Student: The target is a bacterial SnoaL-like domain-containing protein, possibly just one domain of it: MNIMYKLSVAGLGLVMSGIALAQPPRDLTAEEANRTLVLTFYDQFFNRHETAEAATVIANNYRQHNPEVPDGKAPFVDYFTGFFKDNPNSKAKVVRSATEGDLVYLHVHSTNGTNDRGQAVVDIFKVEKGKIVEHWDVIQDVPEQAANENTMF

The starting binder is a nanobody: QVQLQESGGGLVQPGGSLRLSCAASGFTISKYVMGWFRQAPGKEREFVAASNQGFDLENYADSVKGRFTISTDNAKNTVYLQMNSLNSGDTAVYYCAARKLRQFGSTRESSFDYWGQGTQVTVSS

Here is the predicted structure of the unmutated complex.
Amino acid sequence: MNIMYKLSVAGLGLVMSGIALAQPPRDLTAEEANRTLVLTFYDQFFNRHETAEAATVIANNYRQHNPEVPDGKAPFVDYFTGFFKDNPNSKAKVVRSATEGDLVYLHVHSTNGTNDRGQAVVDIFKVEKGKIVEHWDVIQDVPEQAANENTMF
Amino acid sequence: QVQLQESGGGLVQPGGSLRLSCAASGFTISKYVMGWFRQAPGKEREFVAASNQGFDLENYADSVKGRFTISTDNAKNTVYLQMNSLNSGDTAVYYCAARKLRQFGSTRESSFDYWGQGTQVTVSS
């Protein structure tokens, strides 16, 4: 909750007419730290396949919003540890990223080997106190044919 | 060569049960998302159920929750759909489908790579 002026006693409405509700200023240093944490985690996990090491920044009880993935660190790490063993050429190239507040947004091209057109993914992570606590994604397959030549990346 | 072969369809009375089977060859079902879809006459094919053994997770369409159960037998490389409390709205051709596990996927029809030929289920009125 953003806090307005504390001029509650005076009741001078005209003085208050120029006062907008203040949002907390963005902490760009904290946002950049969160971006770096997520990008470092993402590369270590999804490109280097060092799942246990990368997962140290994930909260044990992190909340998952992908309807095909359960909550919690353990099922996430266990799934991908097995998946990357079976799919050593699985990669996830971050094309661009953004931050606002405690959220980090990644635009990703996920592939499994050189003959896989892959998937376009938007991953969203919430970071609290240096830990990833929450995740959302949106996923769209890269089609063989498209209405334009610009790619999805 | 990947093949999916459905069996177990047929004619059943309302309130009855059927168990569909889908024998898979050319891949190991535990490394795939296995799914069931159905298509009633004049309608688009729709999602029914899916099993993701990687997450020990099963998903169902709202219209079948509590009545249908997807299951697997990895030793037989076979996926099943137990259908209970059938009604006329369940009349359709039922298809077994598979997609390879990816980073994350969906139950959308377009995400599935392999399809069986289908088996007819008819619930008589």
């Amino acid at each position: 909750m953003n806090i307005m002026y504390k001029l509650s006693v005076a009741g001078l409405g005209l003085v208050m007419s120029g006062i907008a509700l203040a949002q907390p200023p963005r902490d760009l240093t904290a946002e950049e730290a969160n971006r770096t944490l997520v990008l470092t985690f993402y590369d270590q996990f999804f490109n280097r396949h060092e799942t246990a090491e990368a997962a140290t920044v994930i909260a044990n009880n992190y909340r998952q919003h992908n309807p095909e993935v359960p909550d919690g660190k353990a099922p996430f790490v266990d799934y991908f540890t097995g998946f990357f063993k079976d799919n050593p050429n699985s990669k996830a190239k971050v094309v661009r990223s953004a931050t606002e507040g405690d959220l980090v947004y990644l635009h990703v091209h996920s592939t499994n080997g050189t003959n896989d057109r892959g998937q376009a993914v938007v991953d969203i992570f919430k970071v609290e106190k240096g830990k990833i606590v929450e995740h959302w994604d949106v996923i769209q397959d890269v089609p063989e044919q498209a209405a334009n030549e610009n790619t999805m990346f | 060569q990947v093949q999916l072969q459905e069996s177990g369809g047929g004619l059943v009375q309302p309130g009855g049960s059927l168990r569909l089977s889908c024998a898979a060859s050319g891949f190991t079902i535990s490394k795939y998302v296995m799914g069931w879809f159905r298509q009633a006459p004049g309608k688009e094919r729709e999602f029914v159920a899916a099993s993701n053994q990687g997450f020990d997770l099963e998903n169902y369409a709202d219209s079948v929750k509590g009545r249908f159960t997807i299951s697997t037998d990895n030793a037989k490389n076979t996926v099943y759909l137990q259908m209970n409390s059938l009604n006329s709205g369940d009349t359709a051709v039922y298809y077994c489908a598979a997609r390879k596990l990816r980073q994350f996927g969906s139950t959308r029809e377009s995400s599935f790579d392999y399809w069986g030929q289908g088996t007819q289920v008819t619930v008589s009125s």

Where do they meet?

Tutor: The target offers an aromatic cluster on its helices, including Y42, F46, Y79, F80 and F83. Nearby are strands bearing Q119, I139 and D141, and a loop running from N66 to P70 that includes the acidic E68. The binder's CDR3 reaches all these parts, while CDR2 lies against the loop. Numbering is sequential along each chain, without an antibody scheme. All structures here are models, and the effects on binding are estimates that no experiment has tested.

Student: The first round makes the edit F55->I in the binder's CDR2. What does the phenylalanine touch, and what happens?

Tutor: F55 rests against the target's V69, P70 and Y79. The variant scores below the reference, meaning the best design so far, which here is the start. It has no reliable predicted pose, so its contacts are unknown. Isoleucine is still hydrophobic, but may cover this patch less well than a flat ring.

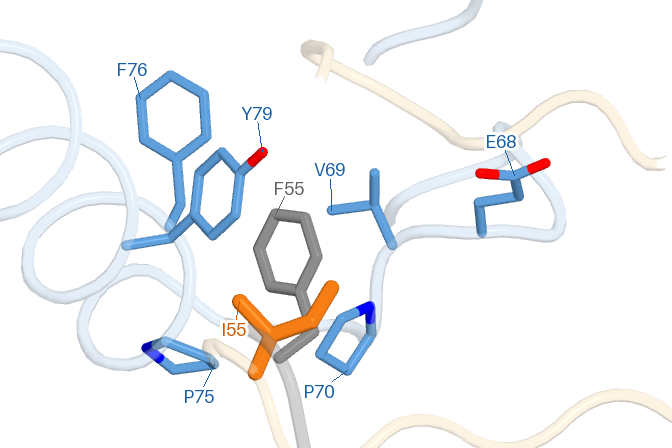
F55->I laid onto the earlier design's pose, with the old side chain gray, the new one orange, and target residues including V69, P70 and Y79 blue. Dashes in these pictures mark polar contacts in a single prediction; some don't hold up in repeat predictions, and the text doesn't count them.

Student: What about Q103->F in CDR3?

Tutor: Q103 hydrogen-bonds to the target's Y42 and S110 and lies against F46 and F80. This edit scores below the reference. The binder cannot be placed with confidence, but a rigid ring may fit this pocket poorly, even among aromatic neighbours.

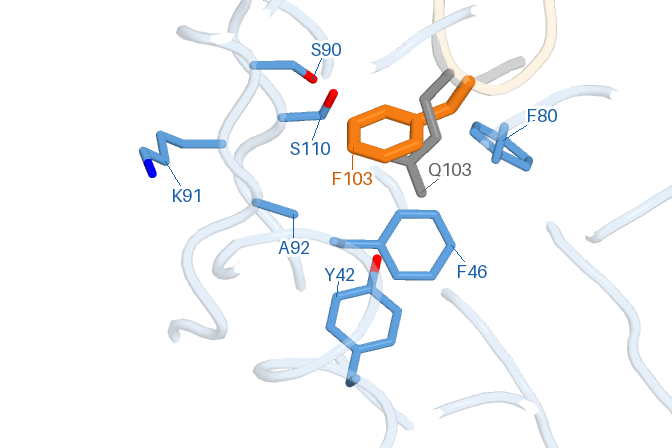
Q103->F with target residues Y42, F46, F80 and S110.

Student: How does the binder fare with G105->D?

Tutor: G105 only grazes the target's E68 and I139. With aspartate, the design scores below the reference. No dependable pose emerges, though repulsion between the new carboxylate and E68 is a plausible cause.

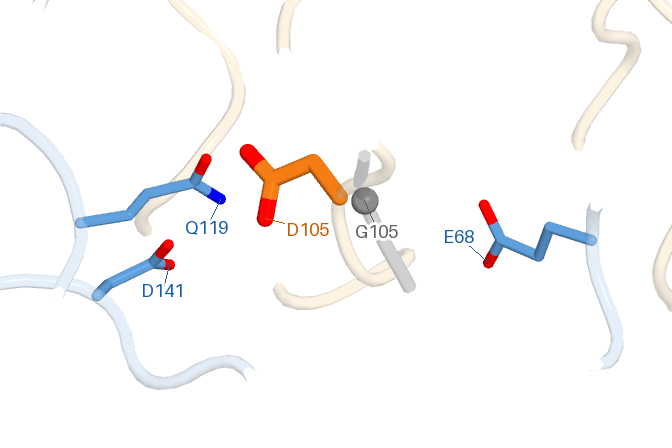
G105->D with target residues E68, Q119 and D141.

Student: And S106->D, one position along?

Tutor: S106 makes a backbone hydrogen bond to the target's E68. The variant comes in below the reference. Its placement is uncertain, but this edit too would put negative charge beside an acidic residue.

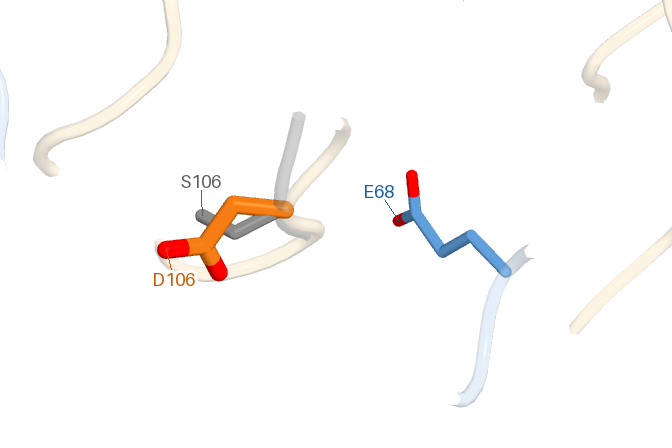
S106->D with target residue E68.

Student: What does T107->S do?

Tutor: The binder's T107 also has a backbone hydrogen bond to the target's E68. The edit scores about level with the reference and is not kept. Serine retains that bond and adds another to E68, so an extra hydrogen bond need not improve predicted binding.

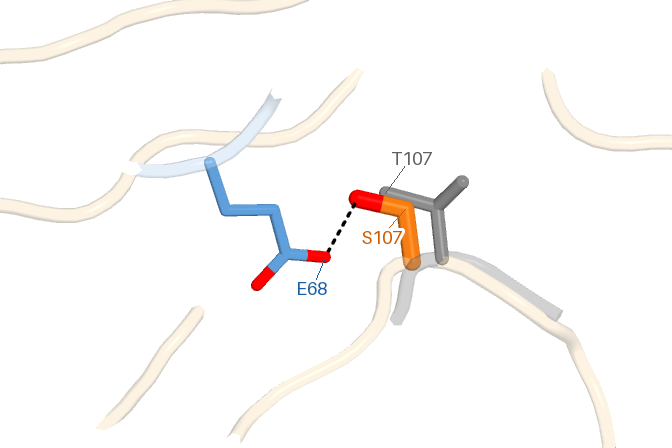
T107->S with target residue E68.

Student: The next round combines Q103->M and G105->H. How does that go?

Tutor: Q103 has its hydrogen bonds to the target's Y42 and S110 and its packing with F46 and F80, while G105 hardly reaches E68 and I139. The pair scores above the reference and replaces it. M103 gives up those hydrogen bonds and nestles among the target's F46, F80, F83, S90 and A92. H105 makes a backbone hydrogen bond to N66, leans on E68 and Y79, and hydrogen-bonds to Y79. Flexible methionine may adapt where phenylalanine cannot, and histidine may fill empty space without aspartate's charge. Neither edit is tried alone, so the credit cannot be divided.

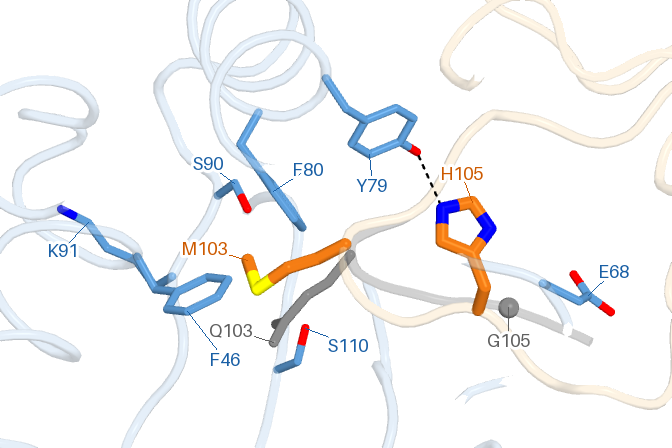
Q103->M and G105->H with target residues F46, E68, Y79, F80 and S90.

Student: On that new reference, what comes of R102->G with S106->D?

Tutor: R102 forms a salt bridge with the target's D141, lies along Q119 and has a backbone hydrogen bond to Y79. S106 now only brushes E68. Together the edits score far below the reference, with no trustworthy pose. Glycine removes the charged side chain and may loosen CDR3, but aspartate at 106 is already unfavorable in the starting design, so both could contribute.

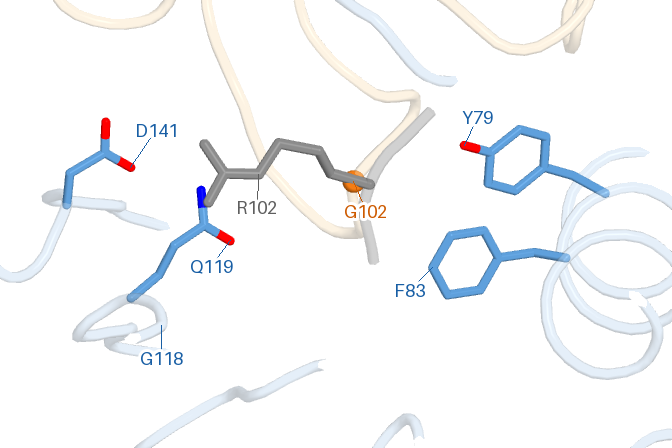
R102->G with target residues Y79, Q119 and D141.

Student: What if R102->W is the only edit?

Tutor: It replaces the same arginine, which engages the target's Y79, Q119 and D141. The result falls far below the reference. No pose is convincing, but tryptophan cannot form a salt bridge, which suggests that bulk is no substitute for arginine's charge and flexible reach.

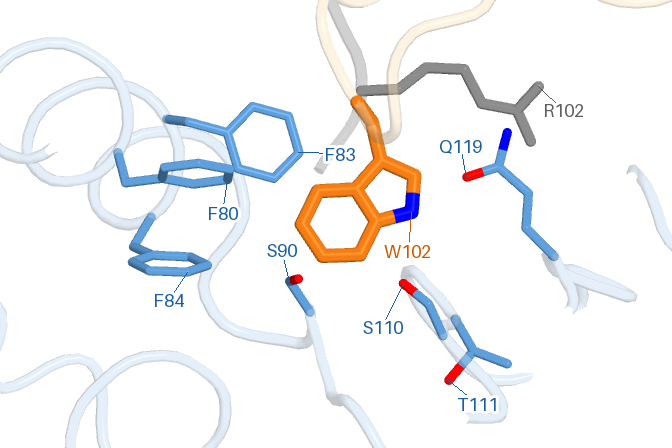
R102->W with target residues F80, F83, F84 and S110.

Student: Back in CDR2, how does F55->L score?

Tutor: F55 still covers the target's V69, P70 and Y79. Leucine scores far below the reference and leaves the pose unresolved. As with isoleucine, hydrophobicity alone seems insufficient, perhaps because an aromatic face suits the proline and tyrosine rings.

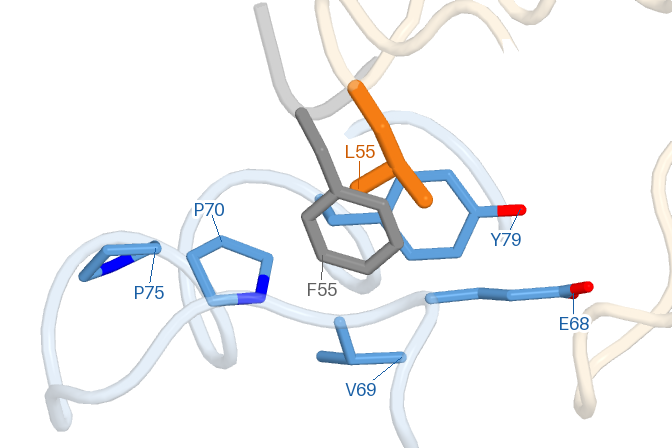
F55->L with target residues V69, P70 and Y79.

Student: And F104->L in CDR3?

Tutor: F104 sits against the target's S110, V121, D123 and I139, with a backbone hydrogen bond to Q119. This variant lands far below the reference. Its contacts cannot be read reliably, but leucine is probably too small to span the strand surface that the ring covers.

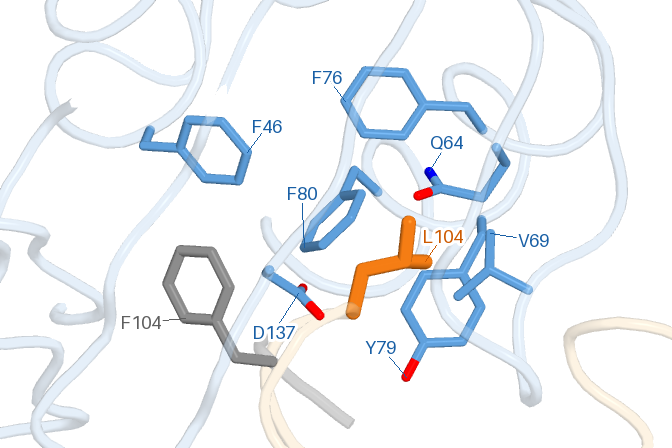
F104->L with target residues F46, V69, Y79 and F80.

Student: What happens when the binder takes both L57->Y and L101->P?

Tutor: L57 makes only glancing contact with the target's E68 and P70, and L101 now rests on Y79. The pair scores about the same as the reference, so neither is carried forward. Y57 hydrogen-bonds to the backbone of the target's P67 and lies against E68, while P101 meets F83. The edits could each be neutral, or their effects could cancel.

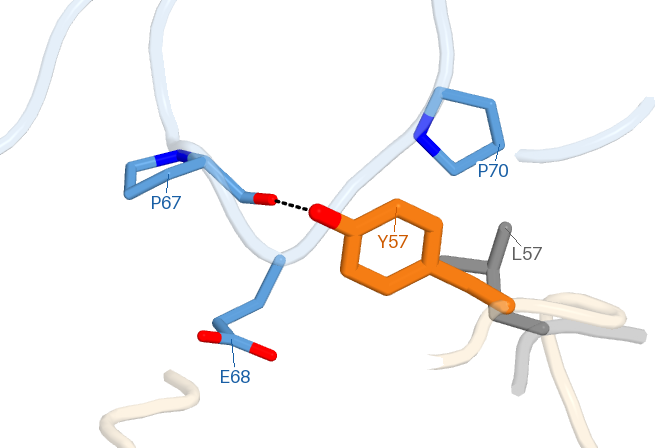
L57->Y with target residues P67, E68 and P70.

Student: How about M103->D?

Tutor: The binder's M103 is surrounded by the target's F46, F80, F83, S90 and A92. Aspartate puts the design far below the reference, without a credible pose. Burying a short, charged side chain among phenylalanines probably costs too much lost hydration, a penalty much smaller for neutral glutamine or methionine.

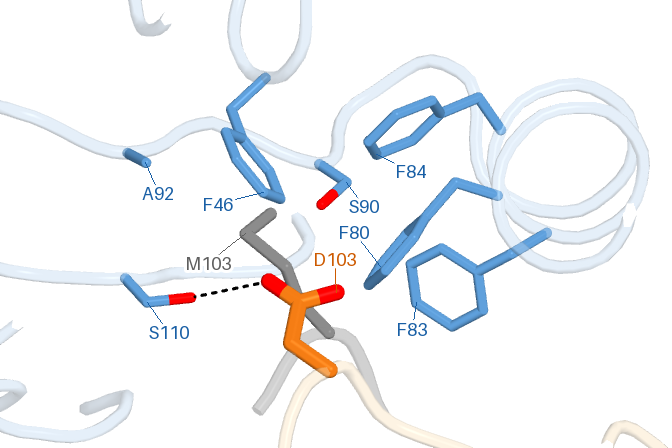
M103->D with target residues F46, F80, F83, S90 and A92.

Student: Another round pairs L57->A with R102->E. What follows?

Tutor: L57 skims the target's E68 and P70, while R102 engages Y79, Q119 and D141. This combination scores below the reference. A57 has no consistent target contact. E102 keeps the backbone hydrogen bond to Y79 but loses the Q119 packing and the D141 salt bridge. That loss fits the other results at 102, though alanine's share is not isolated.

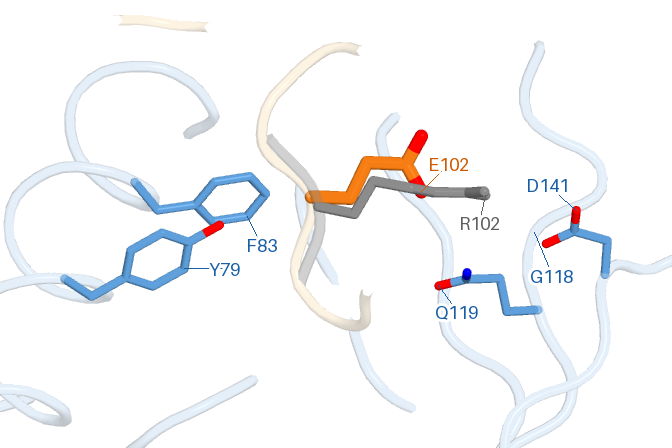
R102->E with target residues Y79, Q119 and D141.

Student: And L57->T by itself?

Tutor: Again the starting point is leucine's faint contact with the target's E68 and P70. Threonine scores above the reference and is carried forward with M103 and H105. T57 hydrogen-bonds to the backbone of E68 and presses against P70, and the binder's N59 gains contact with E68. A compact side chain with both a hydroxyl and a methyl group may let CDR2 settle more closely onto this loop.

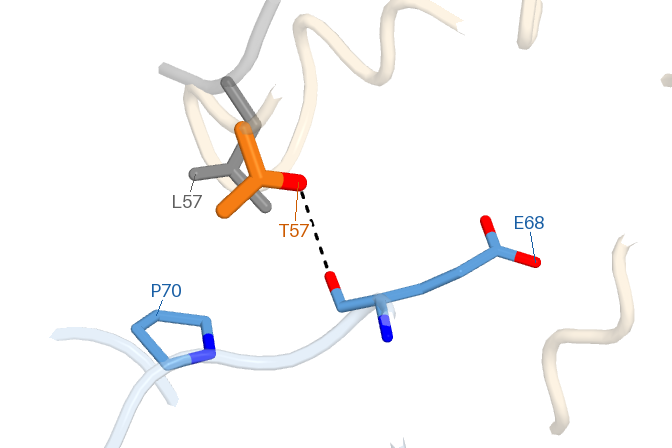
L57->T with target residues E68 and P70.

Student: With T57 in place, what does F55->N do?

Tutor: F55 remains on the target's V69, P70 and Y79. The edit scores far below the reference, and the binder's position is uncertain. Small, polar asparagine presumably cannot replace the broad ring, consistent with the isoleucine and leucine results.

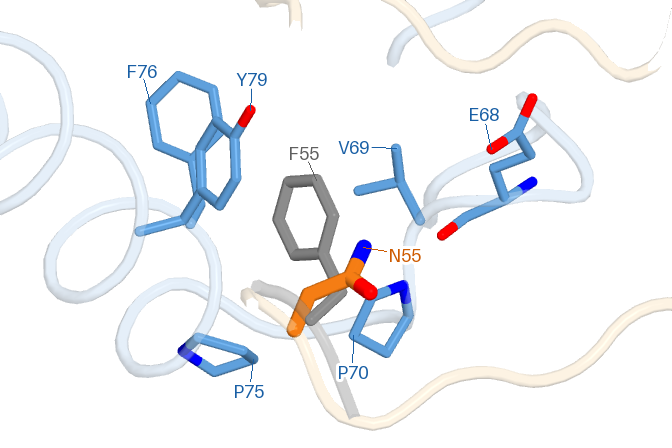
F55->N laid onto the earlier design's pose, with target residues V69, P70 and Y79.

Student: What about S106->T?

Tutor: In this reference, S106 has a backbone hydrogen bond to the target's E68. The variant scores above the reference and takes its place. T106 keeps that bond and adds packing against the target's I139. Elsewhere, the binder's T57 gains packing with E68, while its K31 in CDR1 loses a salt bridge to the target's D86. Threonine's extra methyl group probably supplies useful nonpolar contact without the charge that aspartate brings.

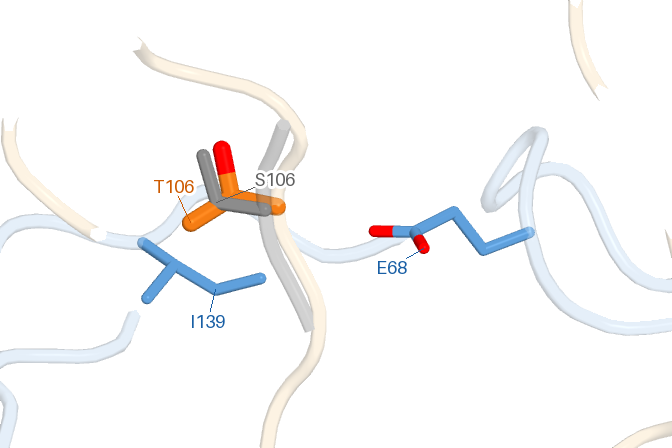
S106->T with target residues E68 and I139.

Student: Which design comes out best overall?

Tutor: The one carrying L57->T, Q103->M, G105->H and S106->T. It scores far above the start, and its interface is predicted with confidence. Its sequence is: QVQLQESGGGLVQPGGSLRLSCAASGFTISKYVMGWFRQAPGKEREFVAASNQGFDTENYADSVKGRFTISTDNAKNTVYLQMNSLNSGDTAVYYCAARKLRMFHTTRESSFDYWGQGTQVTVSS

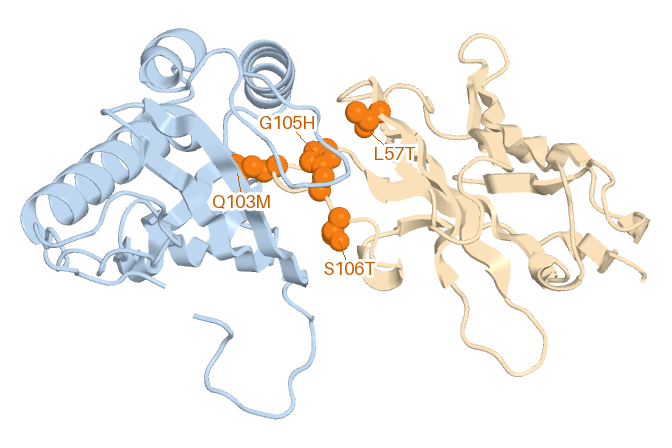
The whole final complex, with the target pale blue, the binder pale orange, and side chains that differ from the start as orange spheres.

Student: So what does this target want from a binder?

Tutor: The predictions favor an interface carried by CDR3 positions 102 to 106, supported by CDR2. They favor arginine at 102 to pair with the target's D141, and phenylalanine at 104 to cover S110, V121 and I139. Flexible, nonpolar methionine at 103 in the aromatic pocket and histidine at 105 beside Y79 are supported as a pair.

Along the target's loop, they favor the binder's F55 ring against V69, P70 and nearby Y79, and threonines at 57 and 106, where hydrogen bonding combines with close packing. The target's E68 is a hub, also forming a salt bridge with the binder's R99 and a hydrogen bond with its N52. Serine is tolerated at binder position 107, and the K31 salt bridge appears dispensable.

The predictions argue against aspartate at 105 or 106 near E68, aspartate or a rigid phenyl ring at 103, giving up the arginine at 102, and trading the rings at 55 or 104 for smaller side chains, even hydrophobic ones.